Mutating a nanobody against a Cyanobium DOMON-like protein

An exposed glutamate, set beside a tryptophan in a helical stretch, marks the binding site on this target, a DOMON-like domain-containing protein from an unclassified Cyanobium. Neighbouring strands and loops complete the surface.

Target sequence: MARHPFELVPFPDPTPTDSTASGPTTALTNPKLTIQGQLSLDPREQGGPALELLIELTTAAGHPGLEALLIPEAQATPGAPRRDGLWEHTCLECFVAPAGQPSYLEFNLCPDGAWNVYALEGYRQGLKPAAGFDALPFDCQRSASALSLSLRCQLPEAWATATAFDWQVSAVLEQRGGLLSYWALRHPAGAADFHARPQWTQASPL

The starting binder was a nanobody of 114 residues: QVQLVETGGGLVQPGGSLRLSCTASGFIFDGGSMTWYRQAPGKQRELVAVIKAYSGETNYTDSVRGRFTISRDNTKNMVYLQMNSLKPEDTAVYYCNVNFGGSWGQGTQVTVSS

Structure prediction before any mutation:
């Protein structure tokens, strides 16, 4: 089982034009936040590989960190149905596909326990709820200075013969006032676009 | 790249109204938001209003809540800020922005004075 550690980077705040440069852009910057974790793909189960994902968001000592964020409170409702639009609020995400295939899954995980898994046929094409996911249990724990999320699920049986995977891990963090920040392994130039396949980790072997 | 053009500013008396417009182009939208900010002379740029692209949910800073309305026309990639009951403290250069990146536009000046 190969474990892949990662750290997410924020998409940078917009830079003002020269004619408007009298104010700092730091009002758009999150506090000193670190988002780290690891991903693994384990072929030991029959059917598709097991996906394991651990994500931890932490703040530097002495910074308000998580208090500046809107983190939905946990709702302990086992078997909660899918929910759309999770990315408009604090949401942890994972994208995964067999290497060389255009189709992929997008996992959306909200700290309140809501989830969705979308299947896409190619870059932002054919988005629909992924078949085979009736529930998606994951653990999410938070304190004043940390938010942890762990997921273990089985990927589709159709992927049982895949030998390498492309993947992305990302996060959308909502600040007070509704402003969003975007975090990923890497960002394309000019846009926070988590679907941009060249920015994913490529061809990780099982 | 995202390109932003703000229009609709001007001089208005206290209690008056203005409607600002923002055209965003070069924008591939799937989960972002559009925002209005303002910067008064000698002050830091501050958030005014946010609109979420999927749900249409809005948020406002306390000083404008109930007086300003952010809205979006998805068919035209335009965002608006309707400003009513304007006060002298609303005097600022107003900017729109998108969370996916890009740069600031030139902004549009709003001046509220008697």
């Amino acid at each position: 089982m190969a474990r892949h550690p990662f750290e997410l980077v924020p998409f940078p705040d917009p830079t003002p034009t020269d004619s408007t440069a009298s104010g700092p852009t730091t009002a758009l910057t999150n506090p000193k936040l670190t988002i780290q974790g690891q991903l693994s793909l384990d072929p030991r189960e029959q059917g598709g590989p097991a996906l394991e994902l651990l994500i931890e968001l932490t703040t530097a000592a002495g910074h308000p960190g998580l208090e500046a964020l809107l983190i939905p409170e946990a709702q302990a409702t086992p078997g909660a149905p899918r929910r759309d639009g999770l990315w408009e609020h604090t949401c942890l995400e994972c994208f995964v596909a067999p290497a060389g295939q255009p189709s992929y899954l997008e996992f959306n995980l909200c700290p309140d326990g809501a989830w969705n898994v979308y299947a896409l046929e190619g870059y932002r094409q054919g988005l629909k709820p992924a078949a085979g996911f009736d529930a998606l249990p994951f653990d999410c724990q938070r304190s004043a200075s940390a938010l942890s999320l762990s997921l273990r699920c089985q990927l589709p049986e159709a992927w049982a013969t895949a030998t390498a995977f492309d993947w992305q891990v990302s996060a959308v963090l909502e600040q007070r006032g509704g402003l969003l920040s975007y975090w990923a392994l890497r960002h394309p130039a000019g846009a926070a676009d988590f679907h941009a396949r060249p920015q994913w980790t490529q061809a990780s072997p099982l | 790249q995202v390109q932003l053009v703000e229009t609709g500013g001007g001089l208005v008396q206290p209690g008056g109204s203005l409607r600002l417009s923002c055209t965003a182009s070069g924008f591939i939208f799937d989960g972002g938001s559009m925002t209005w900010y303002r910067q008064a002379p000698g002050k830091q740029r501050e958030l005014v209003a946010v609109i979420k692209a999927y749900s249409g949910e809005t948020n406002y800073t306390d000083s404008v809540r109930g007086r300003f309305t952010i809205s979006r026309d998805n068919t035209k990639n335009m965002v608006y800020l309707q400003m009513n009951s304007l006060k002298p403290e609303d005097t600022a250069v107003y900017y729109c922005n998108v969370n996916f990146g890009g740069s600031w536009g030139q902004g549009t000046q709003v001046t509220v004075s008697s």

All structures and binding changes here were computed by a structure prediction model, not measured. Residues are numbered sequentially along each chain, rather than by an antibody scheme. Mutated residues always belong to the nanobody, whose three variable loops are CDR1, CDR2 and CDR3. Each design was made from, and compared with, the best so far, called the current lead.

Design 1. In CDR1, Gly31 to Leu was combined with Ser33 to Arg. Both original residues grazed the target's Leu180 and Tyr182, and Gly31 also its Trp87. The modelled interaction became far weaker, and the starting design was retained. No reliable binding pose emerged. Either larger side chain may have crowded this surface.

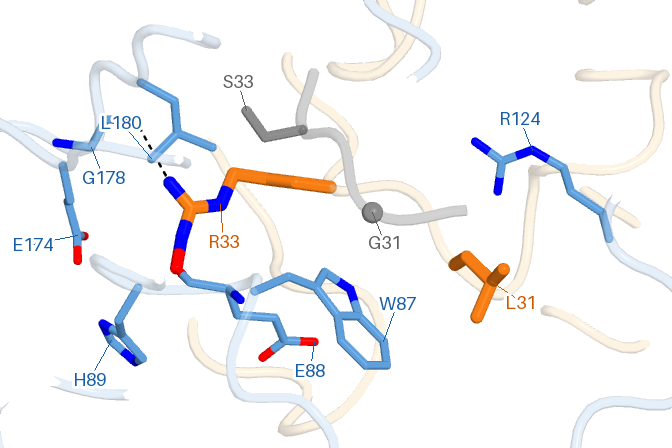
Gly31 to Leu and Ser33 to Arg near Trp87, Glu88 and Leu180, with old side chains gray, new ones orange and target residues blue. Dashes in these pictures mark polar contacts in a single prediction; the text goes by what most predictions agree on, which may be fewer bonds.

Design 2. Tyr54 to Phe in CDR2 came with Gly101 to Arg in CDR3. Tyr54 lay against the target's Asp84, Gly85, Trp87 and Glu88, while Gly101 skirted its Phe11 and Gly190. The modelled interaction was essentially unchanged, and neither mutation was kept. Phe54 reproduced the tyrosine's contacts and Arg101 hardly reached the target, suggesting that the tyrosine hydroxyl was dispensable.

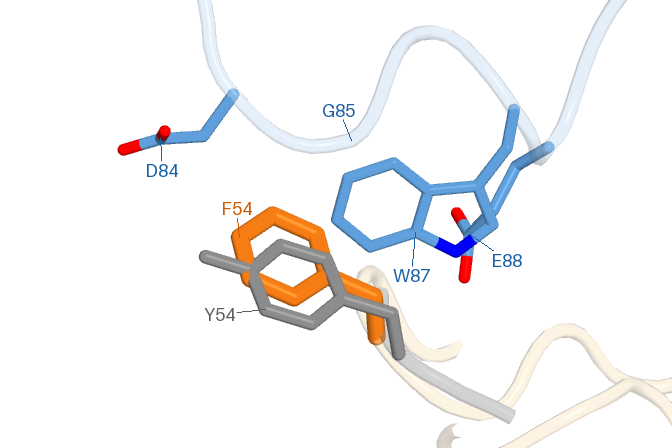
Tyr54 to Phe beside the target's Asp84, Gly85, Trp87 and Glu88.

Design 3. Ser33 to Val replaced a small polar CDR1 residue that only brushed the target's Leu180 and Tyr182. By the model, this nanobody was more likely to bind, and it became the current lead. Val33 packed against Leu180. A compact hydrophobic side chain probably suited the leucine, although contacts with the target's Gly177 and His89 were lost elsewhere.

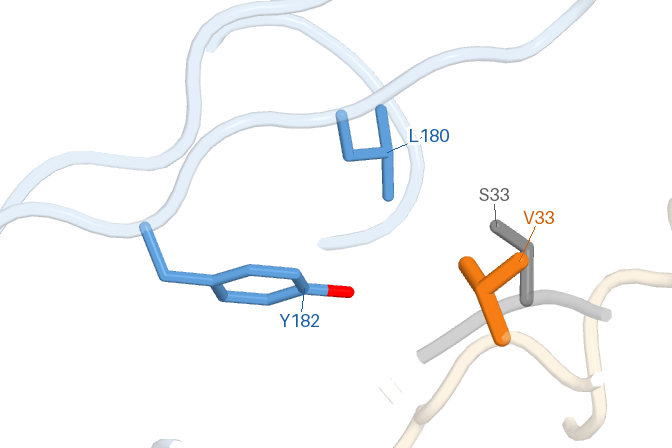
Ser33 to Val near the target's Leu180 and Tyr182.

Design 4. Asp30 to Glu altered a CDR1 salt bridge to the target's Arg124, and Asn59 to Leu altered a CDR2 residue resting on its Gly177. The design was much less likely to bind, by the model, and was dropped. With no dependable pose to inspect, the loss could not be assigned to either mutation.

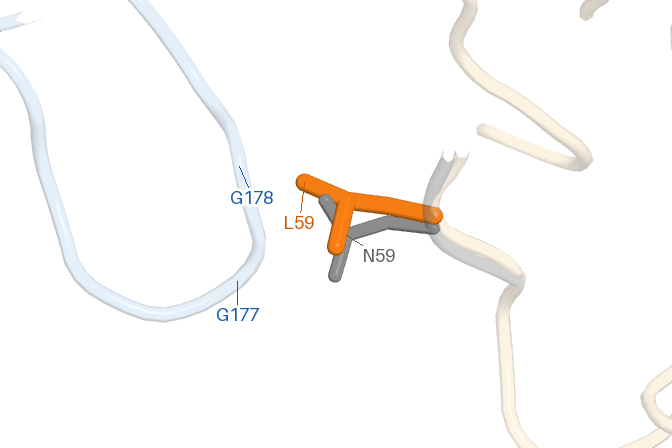
Asn59 to Leu near the target's Gly177 and Gly178.

Design 5. Val33 to Ser restored the original residue opposite the target's Leu180, while Tyr54 to His changed the ring lying along its Asp84, Gly85, Trp87 and Glu88. The modelled interaction weakened sharply, so the current lead stood. Ser33 made only glancing contacts, and His54 held Glu88 alone. Reduced packing at both positions probably contributed.

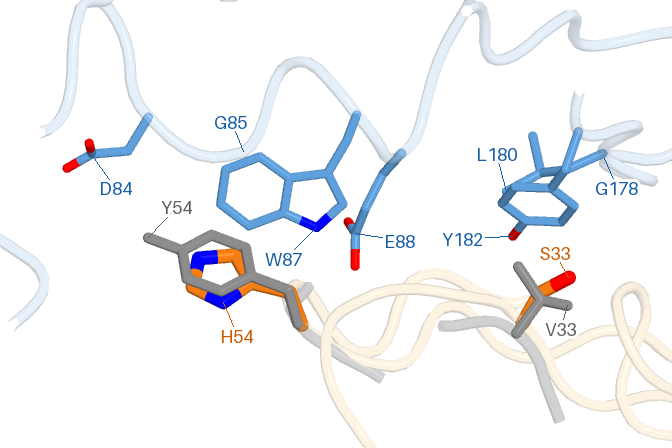
Val33 to Ser and Tyr54 to His with the target's Trp87, Glu88 and Leu180.

Design 6. Asn97 to Thr changed a CDR3 residue that had no consistent target contact in the current lead. The model made binding less likely, and asparagine stayed. Thr97 found no steady partner either. The nanobody's framework gained packing on the target's Leu28 while Tyr54 left the target's Asp84, but these shifts did not clearly explain the result.

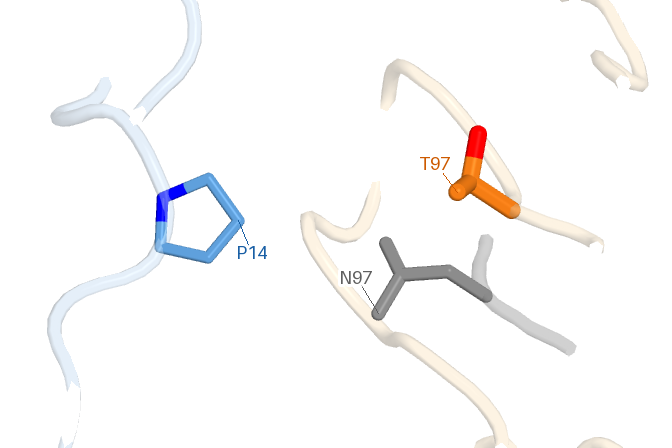
Asn97 to Thr near the target's Pro14.

Design 7. Phe27 to Glu replaced a CDR1 ring that packed against the target's Arg124. The modelled interaction grew stronger, and the mutation was carried forward. Glu27 itself made no lasting contact. However, the nanobody's Phe29 now met the target's Asp193, Gly31 formed a backbone hydrogen bond to Tyr182, and Lys52 reached Leu180. The benefit may have come from a resettling of CDR1.

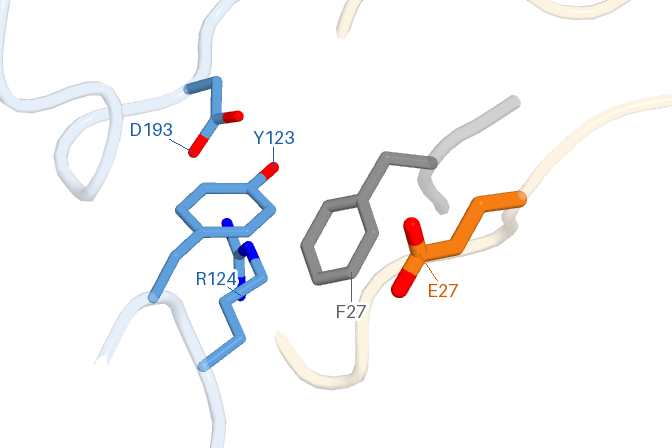
Phe27 to Glu near the target's Tyr123, Arg124 and Asp193.

Design 8. Phe100 to Ile and Gly101 to Thr were made together in CDR3. Phe100 packed on the target's Tyr182 and shared a backbone hydrogen bond with its Ala192, whereas Gly101 had only marginal contacts. Binding became more likely, by the model, and both mutations entered the current lead. Ile100 preserved those interactions and added packing on Ala192, while Thr101 remained peripheral. The branched residues may have fitted better or stiffened the loop, but their effects were not separated.

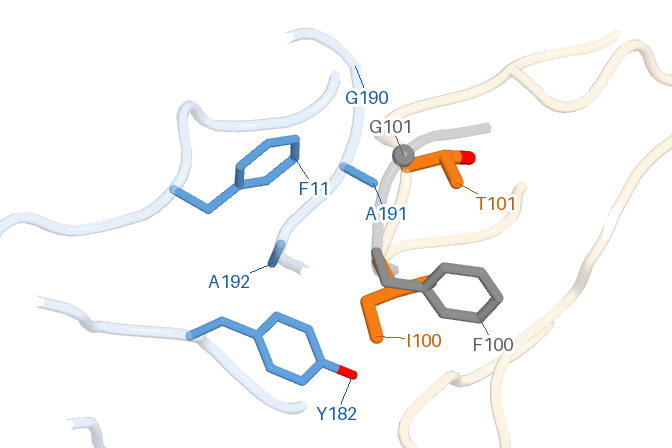
Phe100 to Ile and Gly101 to Thr beside the target's Phe11, Tyr182 and Ala192.

Design 9. Thr35 to Arg lengthened a CDR1 side chain that lightly touched the target's Leu179. The modelled interaction was much weaker, and the design was discarded. Arg35 approached the target's Asp13 without forming a salt bridge, and the nanobody's Lys52 lost its packing on Leu180. A bulky, unpaired charge was probably hard to accommodate here.

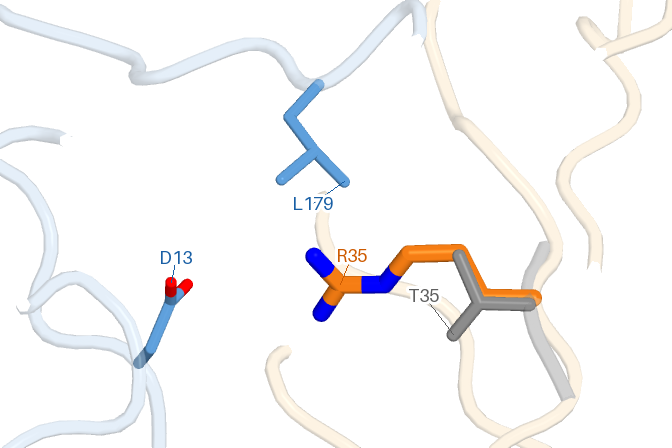
Thr35 to Arg near the target's Asp13 and Leu179.

Design 10. Ser55 to Arg changed a CDR2 residue that hydrogen-bonded to the target's Glu88 through both backbone and side chain. The model found binding about as likely as before, so serine remained. Arg55 kept the backbone bond and exchanged the other for a salt bridge and hydrogen bond to the target's Asp84. One polar attachment apparently compensated for another.

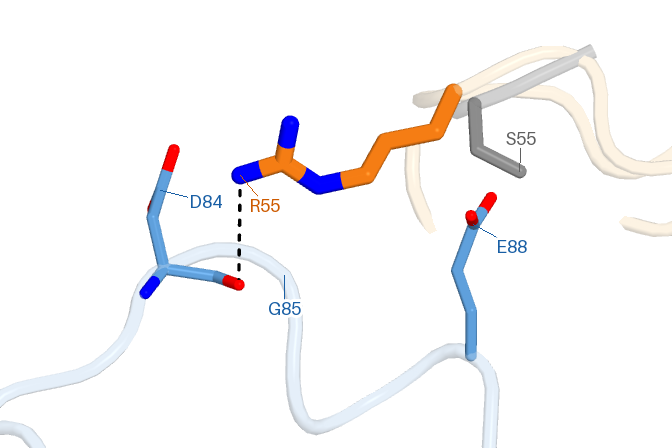
Ser55 to Arg with the target's Asp84, Gly85 and Glu88.

Design 11. Lys52 to Arg tested a well-connected CDR2 residue. The lysine formed a salt bridge with the target's Glu174, hydrogen-bonded to the Glu88 backbone, and packed on Glu88, Gly178 and Leu180. The modelled interaction got weaker, and lysine was retained. Arg52 kept the salt bridge and added a hydrogen bond to the Gly178 backbone, but no longer packed on Leu180. Its broad, flat tip may have fitted less well despite carrying the same charge.

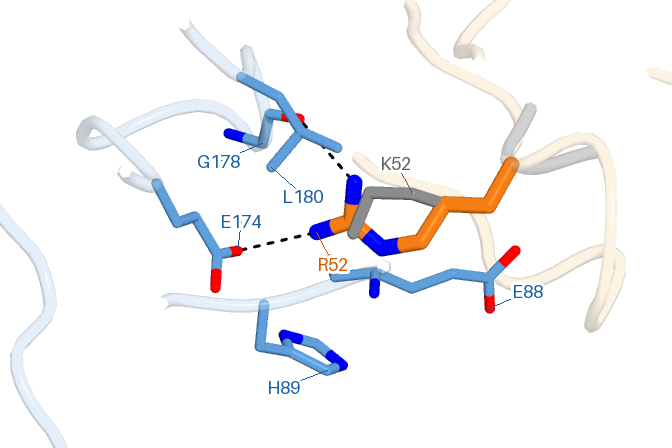
Lys52 to Arg among the target's Glu88, Glu174, Gly178 and Leu180.

Design 12. Ser55 to Ala and Glu57 to Asp were paired in CDR2. The serine hydroxyl bonded to the target's Glu88, while Glu57 sat near the like-charged Glu174. This design was less likely to bind, by the model, and was set aside. Ala55 kept only the backbone bond, Asp57 merely grazed the target's His89, and hydrogen bonds to its Tyr182 disappeared elsewhere. These losses may have outweighed any relief of charge repulsion.

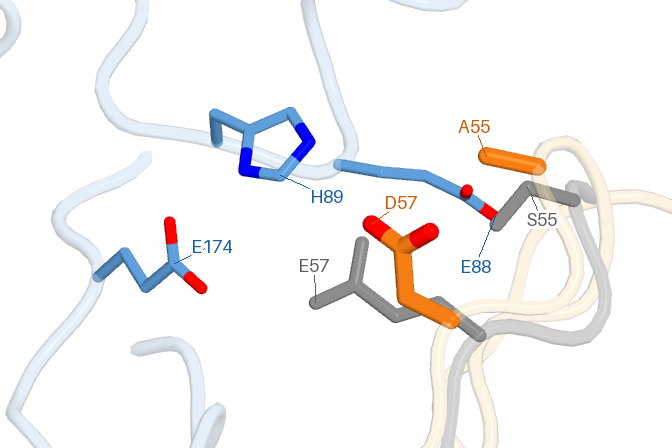
Ser55 to Ala and Glu57 to Asp near the target's Glu88, His89 and Glu174.

Design 13. Tyr54 to Pro removed the CDR2 ring that then lay on the target's Gly85, Trp87 and Glu88, from a residue whose backbone also bonded to Glu88. The modelled interaction weakened, leaving the current lead in place. Pro54 retained only packing on Glu88. Proline has neither a backbone amide hydrogen nor a broad aromatic face, and both absences probably mattered.

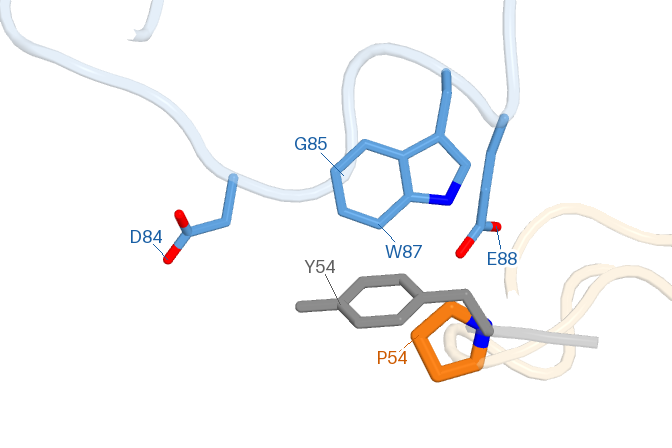
Tyr54 to Pro beside the target's Gly85, Trp87 and Glu88.

Design 14. Lys52 to His replaced the CDR2 side chain linking the target's Glu88 backbone with its Glu174. By the model, binding was far less likely, and the mutation was rejected. His52 touched Glu88 but made neither the hydrogen bond nor the salt bridge. Shorter and mostly uncharged, histidine presumably could not supply what lysine, and to a lesser degree arginine, had provided.

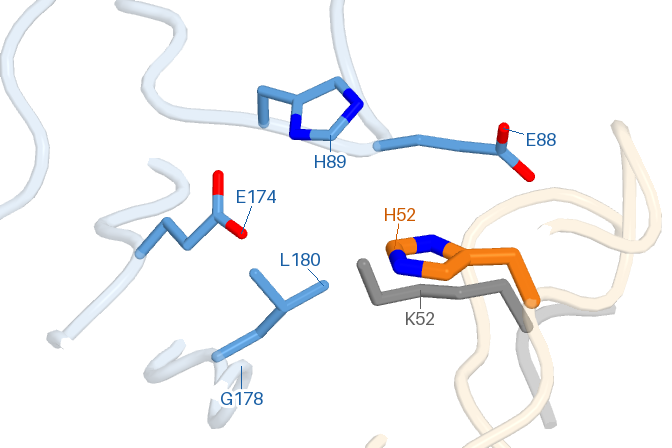
Lys52 to His among the target's Glu88, Glu174, Gly178 and Leu180.

Design 15. Lys52 to Arg, at the salt bridge to the target's Glu174, was now combined with Asn99 to Gly in CDR3. Asn99 hydrogen-bonded to the target's Leu180 backbone and to Tyr182, on which it also packed. The modelled interaction became far weaker, and neither mutation was kept. Arg52 still paired with Glu174, but Gly99 scarcely touched Tyr182. Since Arg52 alone had cost less, removing the asparagine side chain probably deepened the loss.

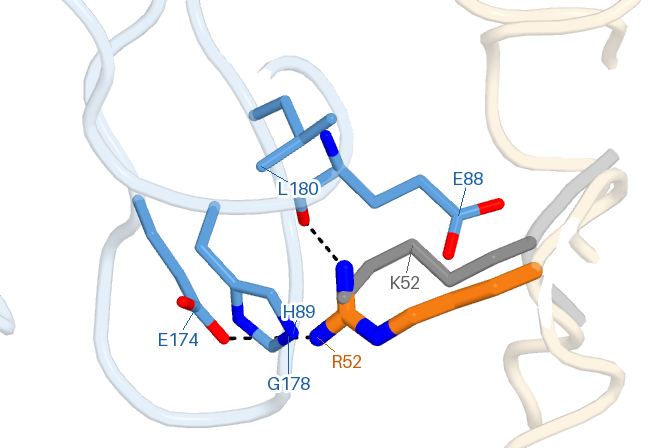
Lys52 to Arg with the target's Glu88, His89 and Glu174.

Design 16. Asn97 to Lys and Asn99 to Asp placed opposite charges in CDR3. Asn97 lacked a steady partner, whereas Asn99 engaged the target's Tyr182 and Leu180 backbone. The modelled interaction got stronger, and this design became the current lead. Lys97 formed a salt bridge with the target's Asp13, while Asp99 held Tyr182 but released Leu180. The nanobody's framework residues Gly42 and Gln44 also gained contacts with the target's Asp18, Ala21 and Ser22. The new ion pair plausibly helped, though neither mutation was tested alone.

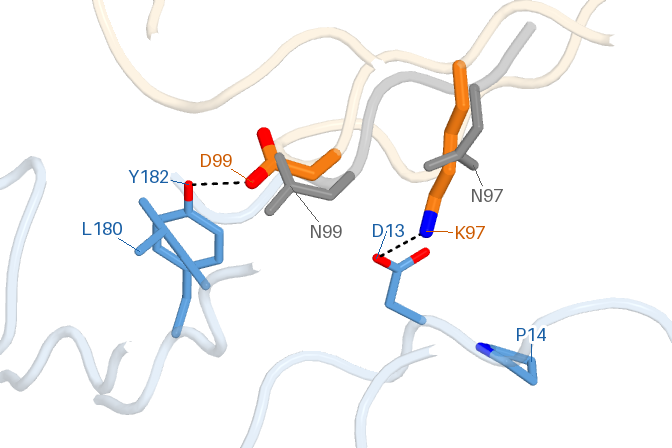
Asn97 to Lys and Asn99 to Asp near the target's Asp13, Leu180 and Tyr182.

Design 16 was the best overall, with a confidently predicted interface and a far stronger modelled interaction than the starting nanobody. It carried Phe27 to Glu, Ser33 to Val, Asn97 to Lys, Asn99 to Asp, Phe100 to Ile and Gly101 to Thr.

Final sequence: QVQLVETGGGLVQPGGSLRLSCTASGEIFDGGVMTWYRQAPGKQRELVAVIKAYSGETNYTDSVRGRFTISRDNTKNMVYLQMNSLKPEDTAVYYCKVDITGSWGQGTQVTVSS

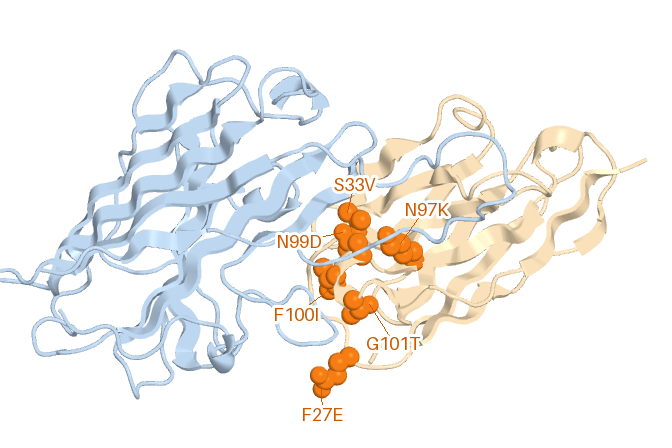
The final complex, with the target pale blue, the nanobody pale orange and side chains that differ from the start as orange spheres.

Against this target, the predictions favored a CDR2 anchored around the target's Glu88. This meant lysine at nanobody position 52 to pair with Glu174, tyrosine or phenylalanine at 54 to lie along Trp87, and a hydrogen-bonding side chain at 55. On the target's strands, they favored a compact hydrophobic residue at nanobody position 33 against Leu180, and a small hydrogen-bonding side chain at 99 against Tyr182. The best design also placed isoleucine at 100 beside the target's Tyr182 and Ala192, and lysine at 97 opposite its Asp13, although each arrived with a second mutation. Glutamate was preferred to phenylalanine at 27, apparently indirectly, and the framework completed the interface along the target's loop from Thr15 to Ala27.

The predictions argued against arginine at nanobody position 35, arginine or histidine at 52, proline at 54 and threonine at 97. Paired mutations also cast doubt on added bulk at 31 and 33, changes at 30 and 59, shorter side chains at 55 and 57, histidine at 54 and glycine at 99. Although the site is rich in acidic residues, positive charge alone was not enough: it was favored where the side chain both fitted and reached a partner.